Designing a minibinder for a Sphingomonas M67 family peptidase

A phenylalanine sits on a helix of our target, an M67 family peptidase from Sphingomonas, with a proline and leucines nearby and a pair of arginines further along. Beside this helix lie a strand and several loops, which complete the site for a 71-residue minibinder.

Target sequence: MTVEISSAARETMLALAADNPLSEVCGLLFGQGSRIDAVTPVRNVAENPLANFELDPSALFAALREERAGGPTVLGYFHSHPNSLSRPSATDIAMARPDNLIWIIIGNELTAWRSTPFGFRQLRVH

Starting binder sequence: NLEEILALVRDFAEDLKRTSGSEIEVEEELTEKGRLIFRFYEDGKLWAVVVFSKSSSGGFFALAYIYREFR

Predicted structure:
């Protein structure tokens, strides 16, 4: 199982994580099927952003409005791990729903996961 | 805060009803663990679930579950 990420989307996520080494950055993934064409950084409103991410709800609802109006399809989320761990945390696992959305996690490398009824399943990134 | 969350959900639900050519229903649930769950239905089919969970310090955070049929 694979996901494709455009060069621009990859560079945006990596740069954001590198520019914010002491907090989890996060945002939304947009594209079609298993191809991520664009990302939108979203303010992390978590009380402890070193260990958690919480998307600003107004940004989430704005993205849902745009999708329904014929705009970009939301494919999932990205966030960084300041501790460099490139896999879902216990908090990520507890938050995830079996909705088959894509999660991009940025630690010491960039990894991709699909949230399935059987848990997170790692995707190969192209 | 909770009041801001409820306003955001209400505004979103009103926009859905105003712009949709379909029947829109929104169900709200407060669970025993303090989660606020909003389920959005379009013509009786679950379209989206947005969950707000209470943190240990009293704030709320959100993670959307967007239900889509596989295609």
């Amino acid at each position: 199982m694979t996901v494709e990420i455009s060069s621009a989307a990859r560079e945006t996520m990596l740069a954001l994580a590198a520019d914010n080494p002491l907090s989890e950055v996060c945002g939304l993934l947009f594209g079609q099927g298993s191809r991520i064409d664009a990302v939108t950084p979203v303010r992390n409103v978590a009380e402890n952003p070193l260990a958690n991410f919480e998307l600003d709800p107004s940004a989430l609802f704005a993205a849902l409005r745009e999708e329904r109006a014929g705009g970009p399809t939301v494919l999932g989320y990205f966030h960084s791990h300041p501790n460099s761990l490139s896999r879902p945390s216990a908090t990520d696992i507890a938050m995830a729903r079996p909705d088959n959305l894509i999660w991009i996690i940025i630690g010491n490398e960039l990894t991709a996961w699909r949230s399935t009824p059987f848990g997170f399943r790692q995707l190969r990134v192209h | 805060n909770l009041e801001e969350i409820l306003a955001l959900v209400r505004d979103f639900a009103e926009d859905l009803k105003r712009t949709s050519g379909s029947e829109i229903e929104v169900e709200e649930e407060l669970t025993e663990k303090g989660r606020l769950i909003f389920r959005f239905y379009e013509d009786g089919k679950l379209w989206a679930v947005v969950v707000f969970s209470k943190s240990s310090s009293g704030g709320f955070f959100a993670l959307a579950y967007i239900y889509r049929e596989f295609r």

Every structure and outcome here is a computer prediction, and nothing has been measured at the bench.

That phenylalanine is the target's Phe61. In the starting design, the binder's Leu8, Val9 and Phe12, from its first helix, gather around it with Val50 and Phe52 from its third strand. The binder's fourth strand runs past the target's Tyr77 and Met95. Both chains have a Phe61 and an Arg68, so watch whose is whose. Mutations are always in the binder, and each variant is built from and compared with the running best, initially the starting design.

1. Problem: Is binding gained or reduced with E42N and F61L together? Solution: Reduced, by prediction. In the starting binder, Glu42 on the second strand forms a salt bridge with the target's Arg68, and Phe61 on the fourth lies against the target's Glu54 and Met95. The variant gives up both a charge and an aromatic ring, and cannot be placed reliably on the target. Either mutation could be responsible.

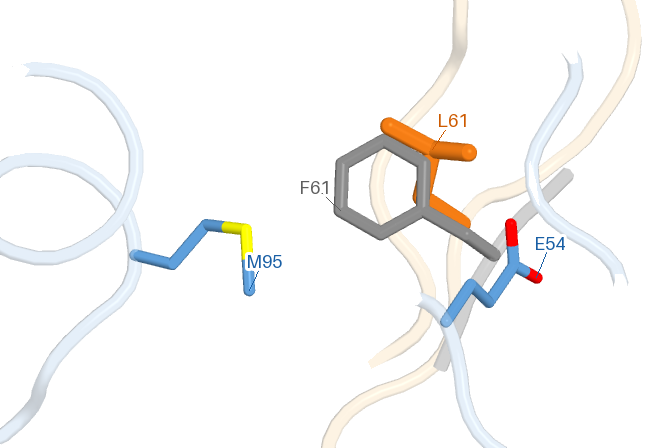
F61L near the target's Glu54 and Met95, with the old side chain gray, the new one orange and target residues blue. In every panel, a dashed line is a polar contact in that particular model; the text follows the consensus of the predictions, so the two can differ.

2. Problem: Do V51T and L63S do anything to binding at all? Solution: Yes, they are predicted to strengthen it. On the third strand, Thr51 rests against the target's Arg97, which valine only grazed. On the fourth, Ser63 gives up leucine's packing with the target's Tyr77, Met95 and Trp103, keeping only faint contacts. Nearby, the binder's Phe61 trades the target's Glu54 for Phe53, and its Ala64 reaches the target's Leu64. Smaller or more polar side chains may let the strands settle better, though neither mutation can be credited alone. Both carry forward.

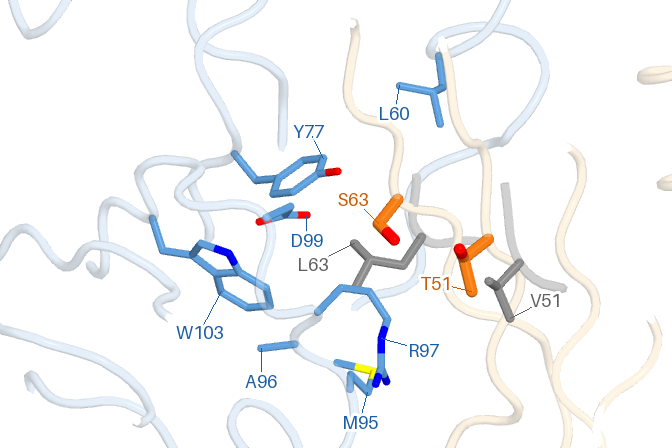
L63S and V51T, with target residues including Tyr77, Met95, Arg97 and Trp103.

3. Problem: If the E69R variant were made, would it lose grip on the target? Solution: No, its predicted grip stays about the same. Position 69 lies in the loop after the binder's fourth strand, and neither glutamate nor arginine makes a lasting contact with the target. The reversed charge seems to have no partner here, and Glu69 stays.

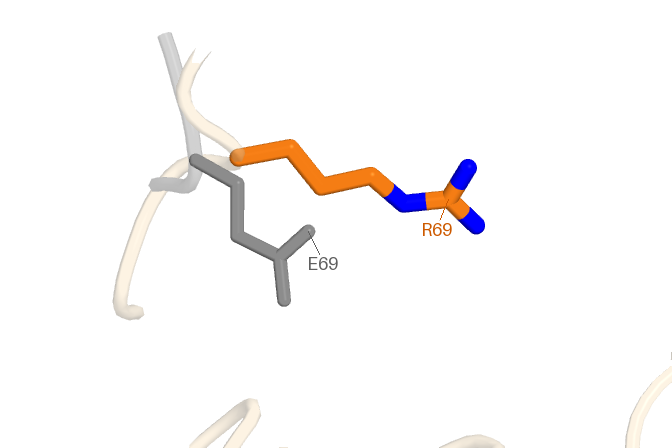
E69R, with no target residue close enough to be drawn.

4. Problem: How would you sum up the binding consequence of I66V? Solution: Enhanced binding, as modelled. Ile66, on the fourth strand, presses against the target's Leu64 and Glu67, whereas valine only brushes them. Less contact does not itself explain a gain, but valine keeps the branched shape that suits a strand and may fit more easily beside the target's helix. Val66 joins the running best.

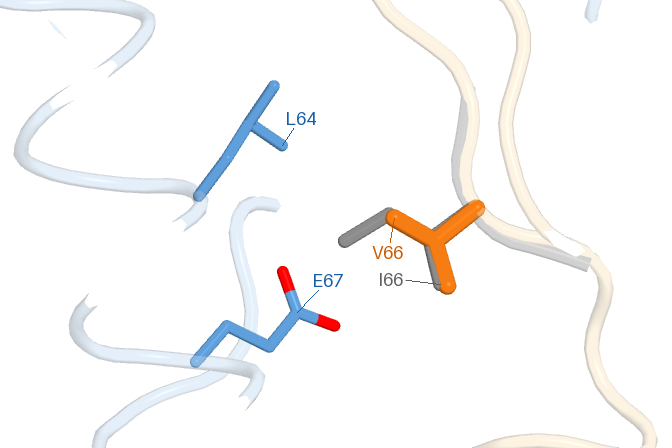
I66V beside the target's Leu64 and Glu67.

5. Problem: What does D15A do to binding? Solution: It is predicted to weaken binding. Asp15, on the binder's first helix, forms a salt bridge with the target's Arg65. Alanine still touches that arginine, but a methyl group cannot pair with its charge, which is the likely cost. Asp15 stays.

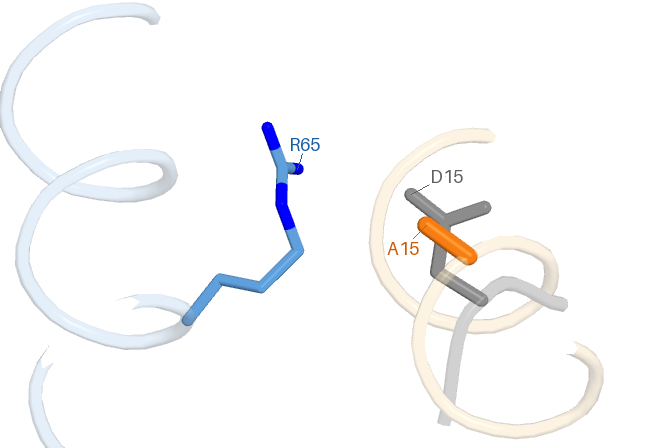
D15A beside the target's Arg65.

6. Problem: Someone claims that the F12M variant binds better than the running best. Agree or disagree? Solution: Disagree; it is predicted to bind far worse. On the first helix, Phe12 and its replacement both contact the target's Phe61, Leu64 and Arg65, so the identity of the partners explains nothing. A flat, rigid ring probably fills this space better than methionine's flexible chain. Phe12 stays.

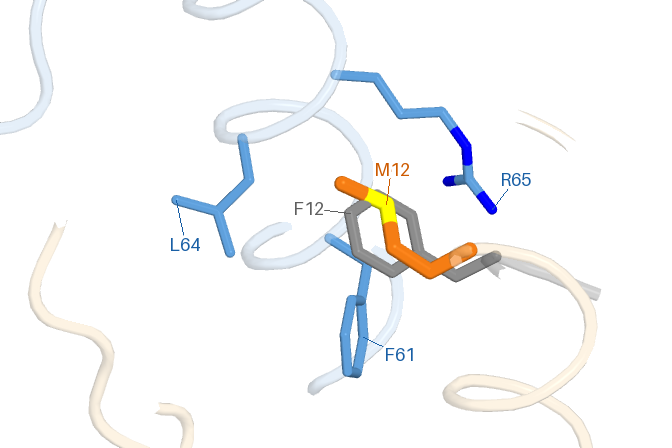
F12M among the target's Phe61, Leu64 and Arg65.

7. Problem: With Val66 in place, is binding gained or reduced with E69R? Solution: Gained, according to the prediction. Glu69 still has no stable partner, but this time Arg69 lies against the target's Glu67 and forms a salt bridge with it. The only sequence difference from the earlier attempt is I66V, which may let the loop approach that glutamate. A mutation's value can depend on its neighbours. Arg69 carries forward.

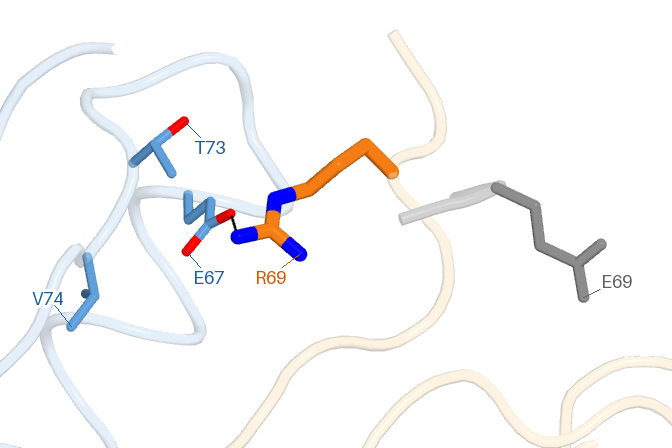
E69R near the target's Glu67, Thr73 and Val74, with the old binder laid onto the new pose.

8. Problem: Does A64P do anything to binding at all? Solution: Yes, it sharply weakens predicted binding. The binder's Ala64, on the fourth strand, touches the target's Leu60 and Leu64 and makes a backbone hydrogen bond to Tyr77. Proline touches Tyr77 but loses the bond and both leucines, while the binder's Phe61 slips off the target's Tyr77 and Trp103. With no backbone NH and a constrained ring, proline probably disrupts how this strand lies. Ala64 stays.

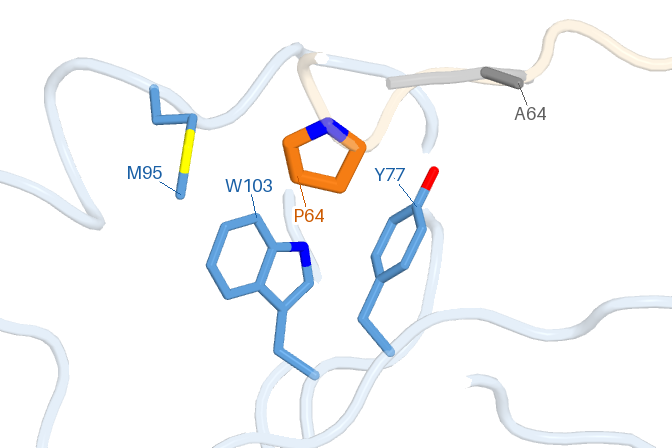
A64P with the target's Tyr77, Met95 and Trp103, the old binder laid onto the new pose.

9. Problem: If a variant with S55A and F60L were made, would it lose grip? Solution: Yes, its grip is expected to loosen. Ser55, on the third strand, hydrogen-bonds to the target's Glu54; alanine loses that bond and meets Met95 instead. On the fourth strand, Leu60 keeps the backbone bond that Phe60 makes to Glu54. The missing hydroxyl is a plausible cause, but the missing ring could also matter. Neither mutation is kept.

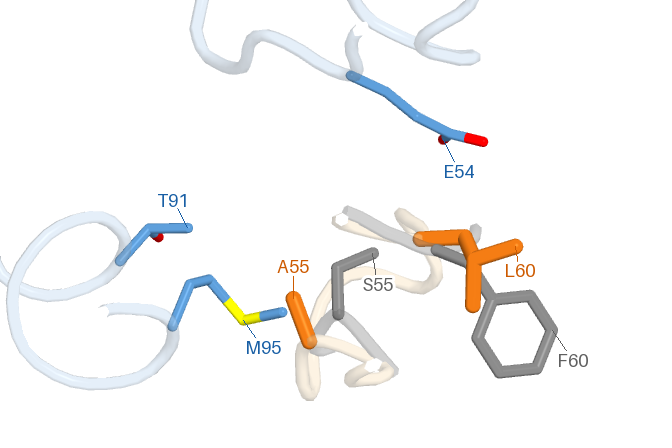
F60L and S55A near the target's Glu54, Thr91 and Met95.

10. Problem: In short, what is the binding consequence of A62P? Solution: Greatly reduced binding, as computed. Ala62, on the fourth strand, sits against the target's Pro57. Proline adds contacts with the target's Leu55 and Leu60, yet the salt bridge from the binder's Arg69 to Glu67 disappears. The extra packing probably cannot make up for a distorted strand. Ala62 stays.

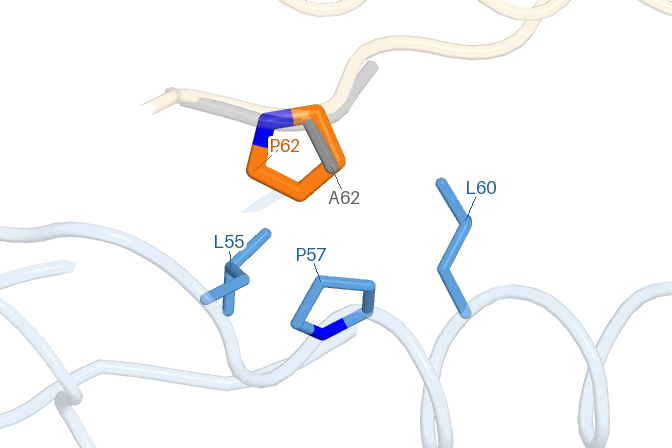
A62P beside the target's Leu55, Pro57 and Leu60.

11. Problem: What does F61M do to binding? Solution: It weakens predicted binding a great deal. In the running best, the binder's Phe61 nestles among the target's Phe53, Leu55, Tyr77, Met95 and Trp103. Methionine keeps most of these but misses Trp103, and the binder's Tyr65 loses the target's Leu101. This aromatic-rich pocket appears to need a ring's breadth, so phenylalanine stays.

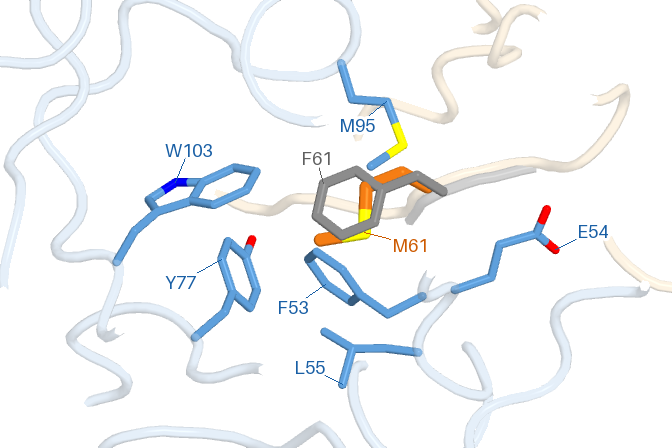
F61M with target residues including Phe53, Leu55, Tyr77, Met95 and Trp103.

12. Problem: The claim is that F52W improves on the running best. Agree or disagree? Solution: Disagree; its modelled binding is much worse. Phe52, on the third strand, contacts the target's Pro57 and Phe61. Tryptophan leaves both and merely skims Glu54, while the binder's Ser55 hydrogen bond and Arg69 salt bridge are lost. The double ring seems too large for this spot. Phe52 stays.

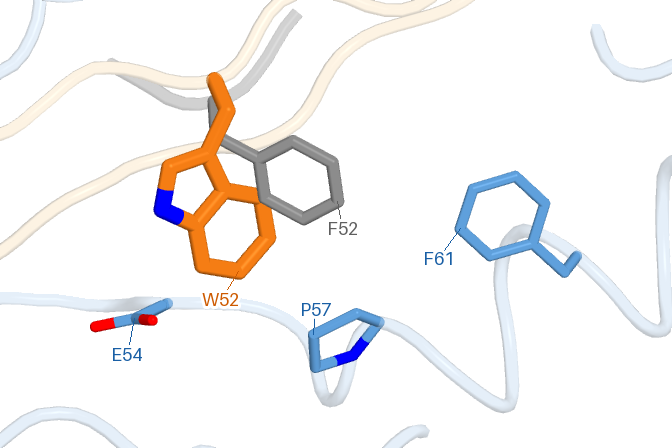
F52W with the target's Glu54, Pro57 and Phe61.

13. Problem: Is binding gained or reduced with S53Y? Solution: Reduced, and heavily so in the prediction. Ser53, on the third strand, lightly touches the target's Met95 and Arg97, whereas tyrosine lies firmly against Arg97. These contacts do not account for the drop, though a bulky ring may crowd a place suited to something small. Ser53 stays.

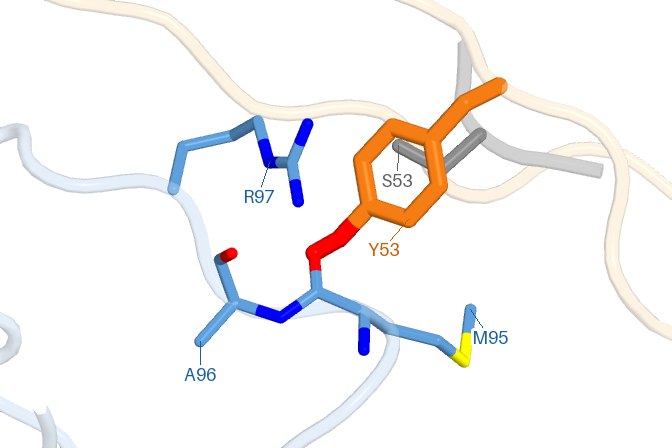
S53Y near the target's Met95, Ala96 and Arg97.

14. Problem: Does S20D do anything to binding at all? Solution: Yes, it is predicted to weaken it severely. Ser20, in a binder loop, only grazes the target's Arg68, and aspartate makes a salt bridge there. However, the binder's Arg69 loses its bridge to Glu67, and its Leu8 loses the target's Ser58. The new pairing may pull the binder out of position, towards an arginine already served by its Glu42. Ser20 stays.

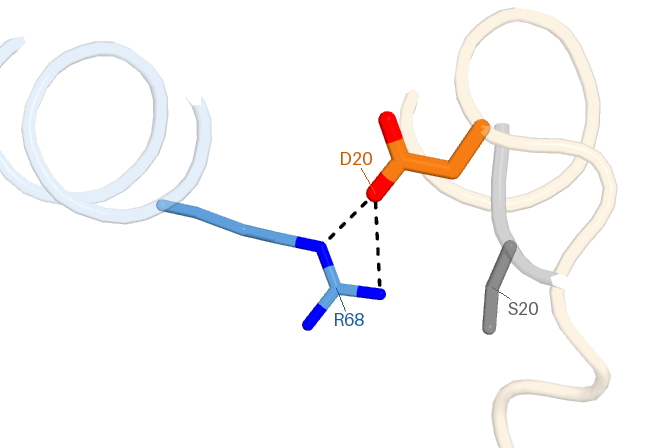
S20D beside the target's Arg68.

15. Problem: If the F52D variant were made, would it lose grip on the target? Solution: Yes, its predicted grip loosens drastically. The ring that covered the target's Pro57 and Phe61 becomes a short, charged side chain, and no dependable binding pose emerges. A carboxylate is probably costly to bury against these nonpolar residues. Together with the tryptophan result, this suggests that both size and hydrophobicity matter, and Phe52 stays.

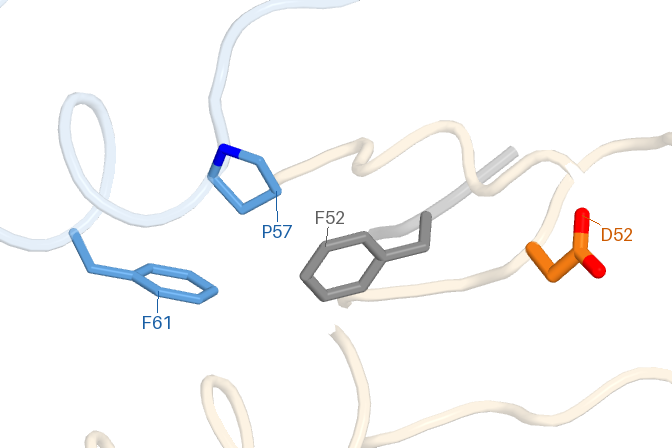
F52D with the target's Pro57 and Phe61.

16. Problem: How would you summarise the binding consequence of F61L alone? Solution: Much reduced binding is predicted. Leucine abandons the target pocket around Phe53, Tyr77 and Trp103, retaining only a faint touch on Glu54. The binder's Tyr65 also loses Leu101, and its Arg69 loses the bridge to Glu67. As with methionine, being hydrophobic is apparently not enough, and the binder keeps Phe61.

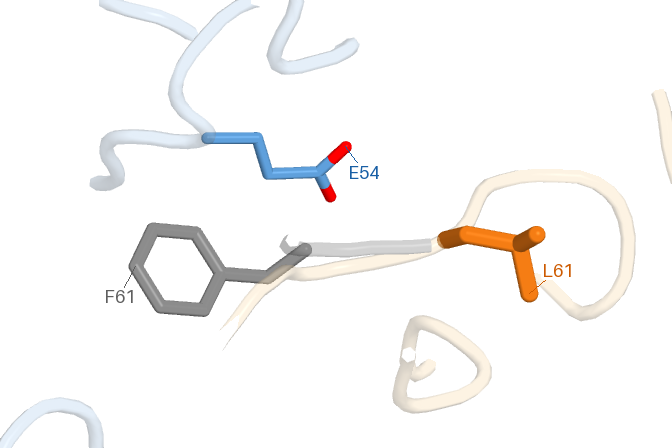
F61L near the target's Glu54, with the old binder laid onto the new pose.

17. Problem: What do A62P and F70Y together do to binding? Solution: They weaken it, as modelled. Proline again extends alanine's contact with the target's Pro57 to Leu55 and Leu60. In the binder's final loop, Phe70 leans on the target's Arg68, but tyrosine finds no consistent partner. The drop is smaller than with A62P alone, for reasons the contacts leave unclear. Neither mutation is kept.

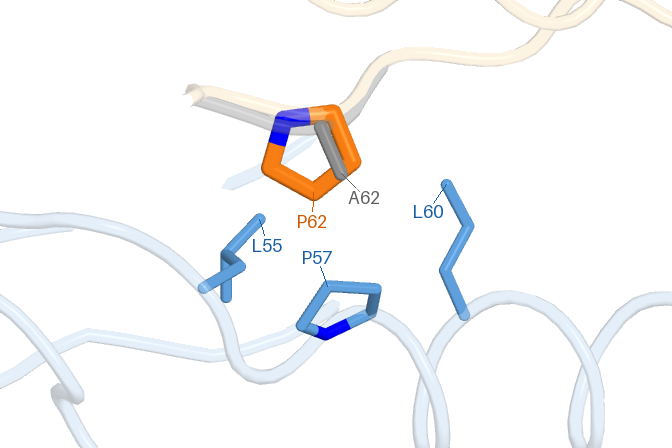
A62P, from the double variant, with the target's Leu55, Pro57 and Leu60.

18. Problem: Suppose A62G is claimed to bind better than the running best. Agree or disagree? Solution: Disagree; it is expected to bind worse. Glycine loses alanine's contact with the target's Pro57 and only skims Leu55, Leu60 and Tyr77. The binder's Glu4 also comes close to the like-charged Asp56 of the target. Glycine and proline both tend to unsettle strands, so alanine may suit this position by offering a little packing on a regular backbone. Ala62 stays.

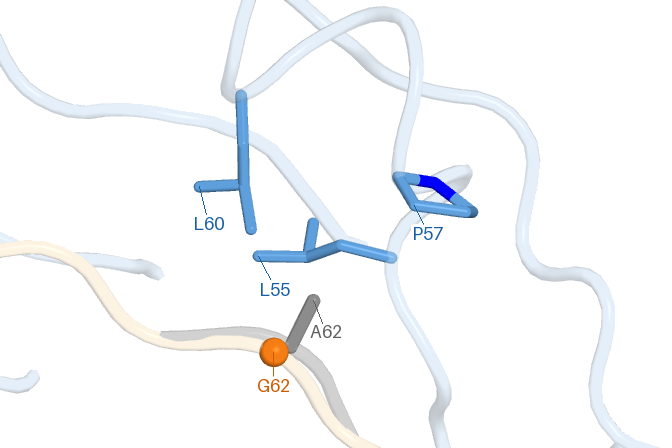
A62G near the target's Leu55, Pro57 and Leu60.

19. Problem: Is binding gained or reduced with S53T and F70Y together? Solution: Neither; predicted binding is about unchanged. Thr53 makes firmer contact with the target's Met95 than serine did. Tyr70 only brushes the target's Glu67 and Arg68, loosening phenylalanine's hold on the latter, and the binder's Phe61 loses the target's Tyr77. The mutations may each be harmless or may cancel out, and neither is kept.

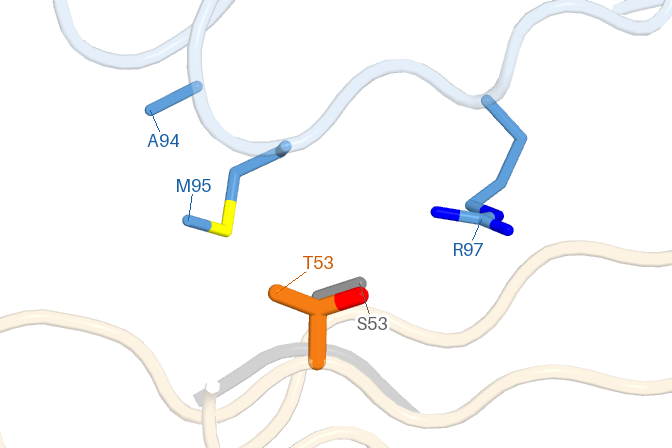
S53T near the target's Ala94, Met95 and Arg97.

The best design overall is variant 7, carrying V51T, L63S, I66V and E69R. It is predicted to bind far better than the starting design, with a confidently modelled interface.

Final binder sequence: NLEEILALVRDFAEDLKRTSGSEIEVEEELTEKGRLIFRFYEDGKLWAVVTFSKSSSGGFFASAYVYRRFR

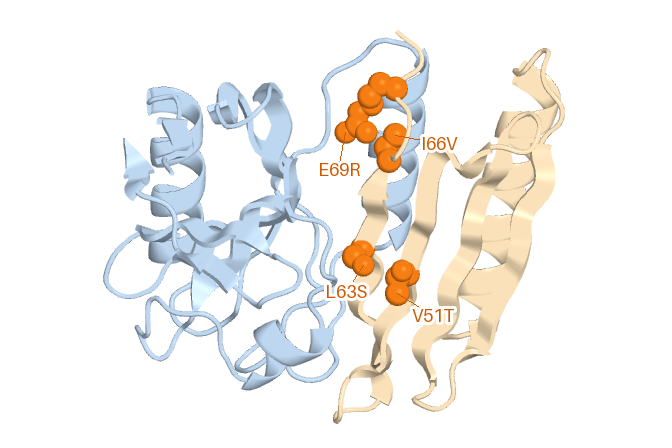
The whole final complex, with the target pale blue, the binder pale orange and side chains that differ from the start as orange spheres.

So what does this target want? The predictions favor phenylalanine at three binder positions: 12 and 52, around the target's Phe61, and 61, in the pocket lined by the target's Phe53, Leu55, Tyr77, Met95 and Trp103. Along the binder's fourth strand they favor modest side chains, with alanine at 62 and 64, valine at 66 and an intact backbone bond to the target's Tyr77. Ser63 and Thr51 are favored as a pair, and position 53 seems best kept small.

Around this core, the predictions favor the binder's Asp15 opposite the target's Arg65 and, with Val66 present, its Arg69 opposite Glu67. The binder's Glu42 and Ser55 also make polar links to the target's Arg68 and Glu54, though neither was tested alone. The changes to avoid, by the same predictions, are proline at binder positions 62 or 64, glycine at 62, aspartate at 20 or 52, bulkier rings at 52 or 53, and nonaromatic substitutes for the three key phenylalanines. An added contact or salt bridge appears to help only when the rest of the interface stays well seated.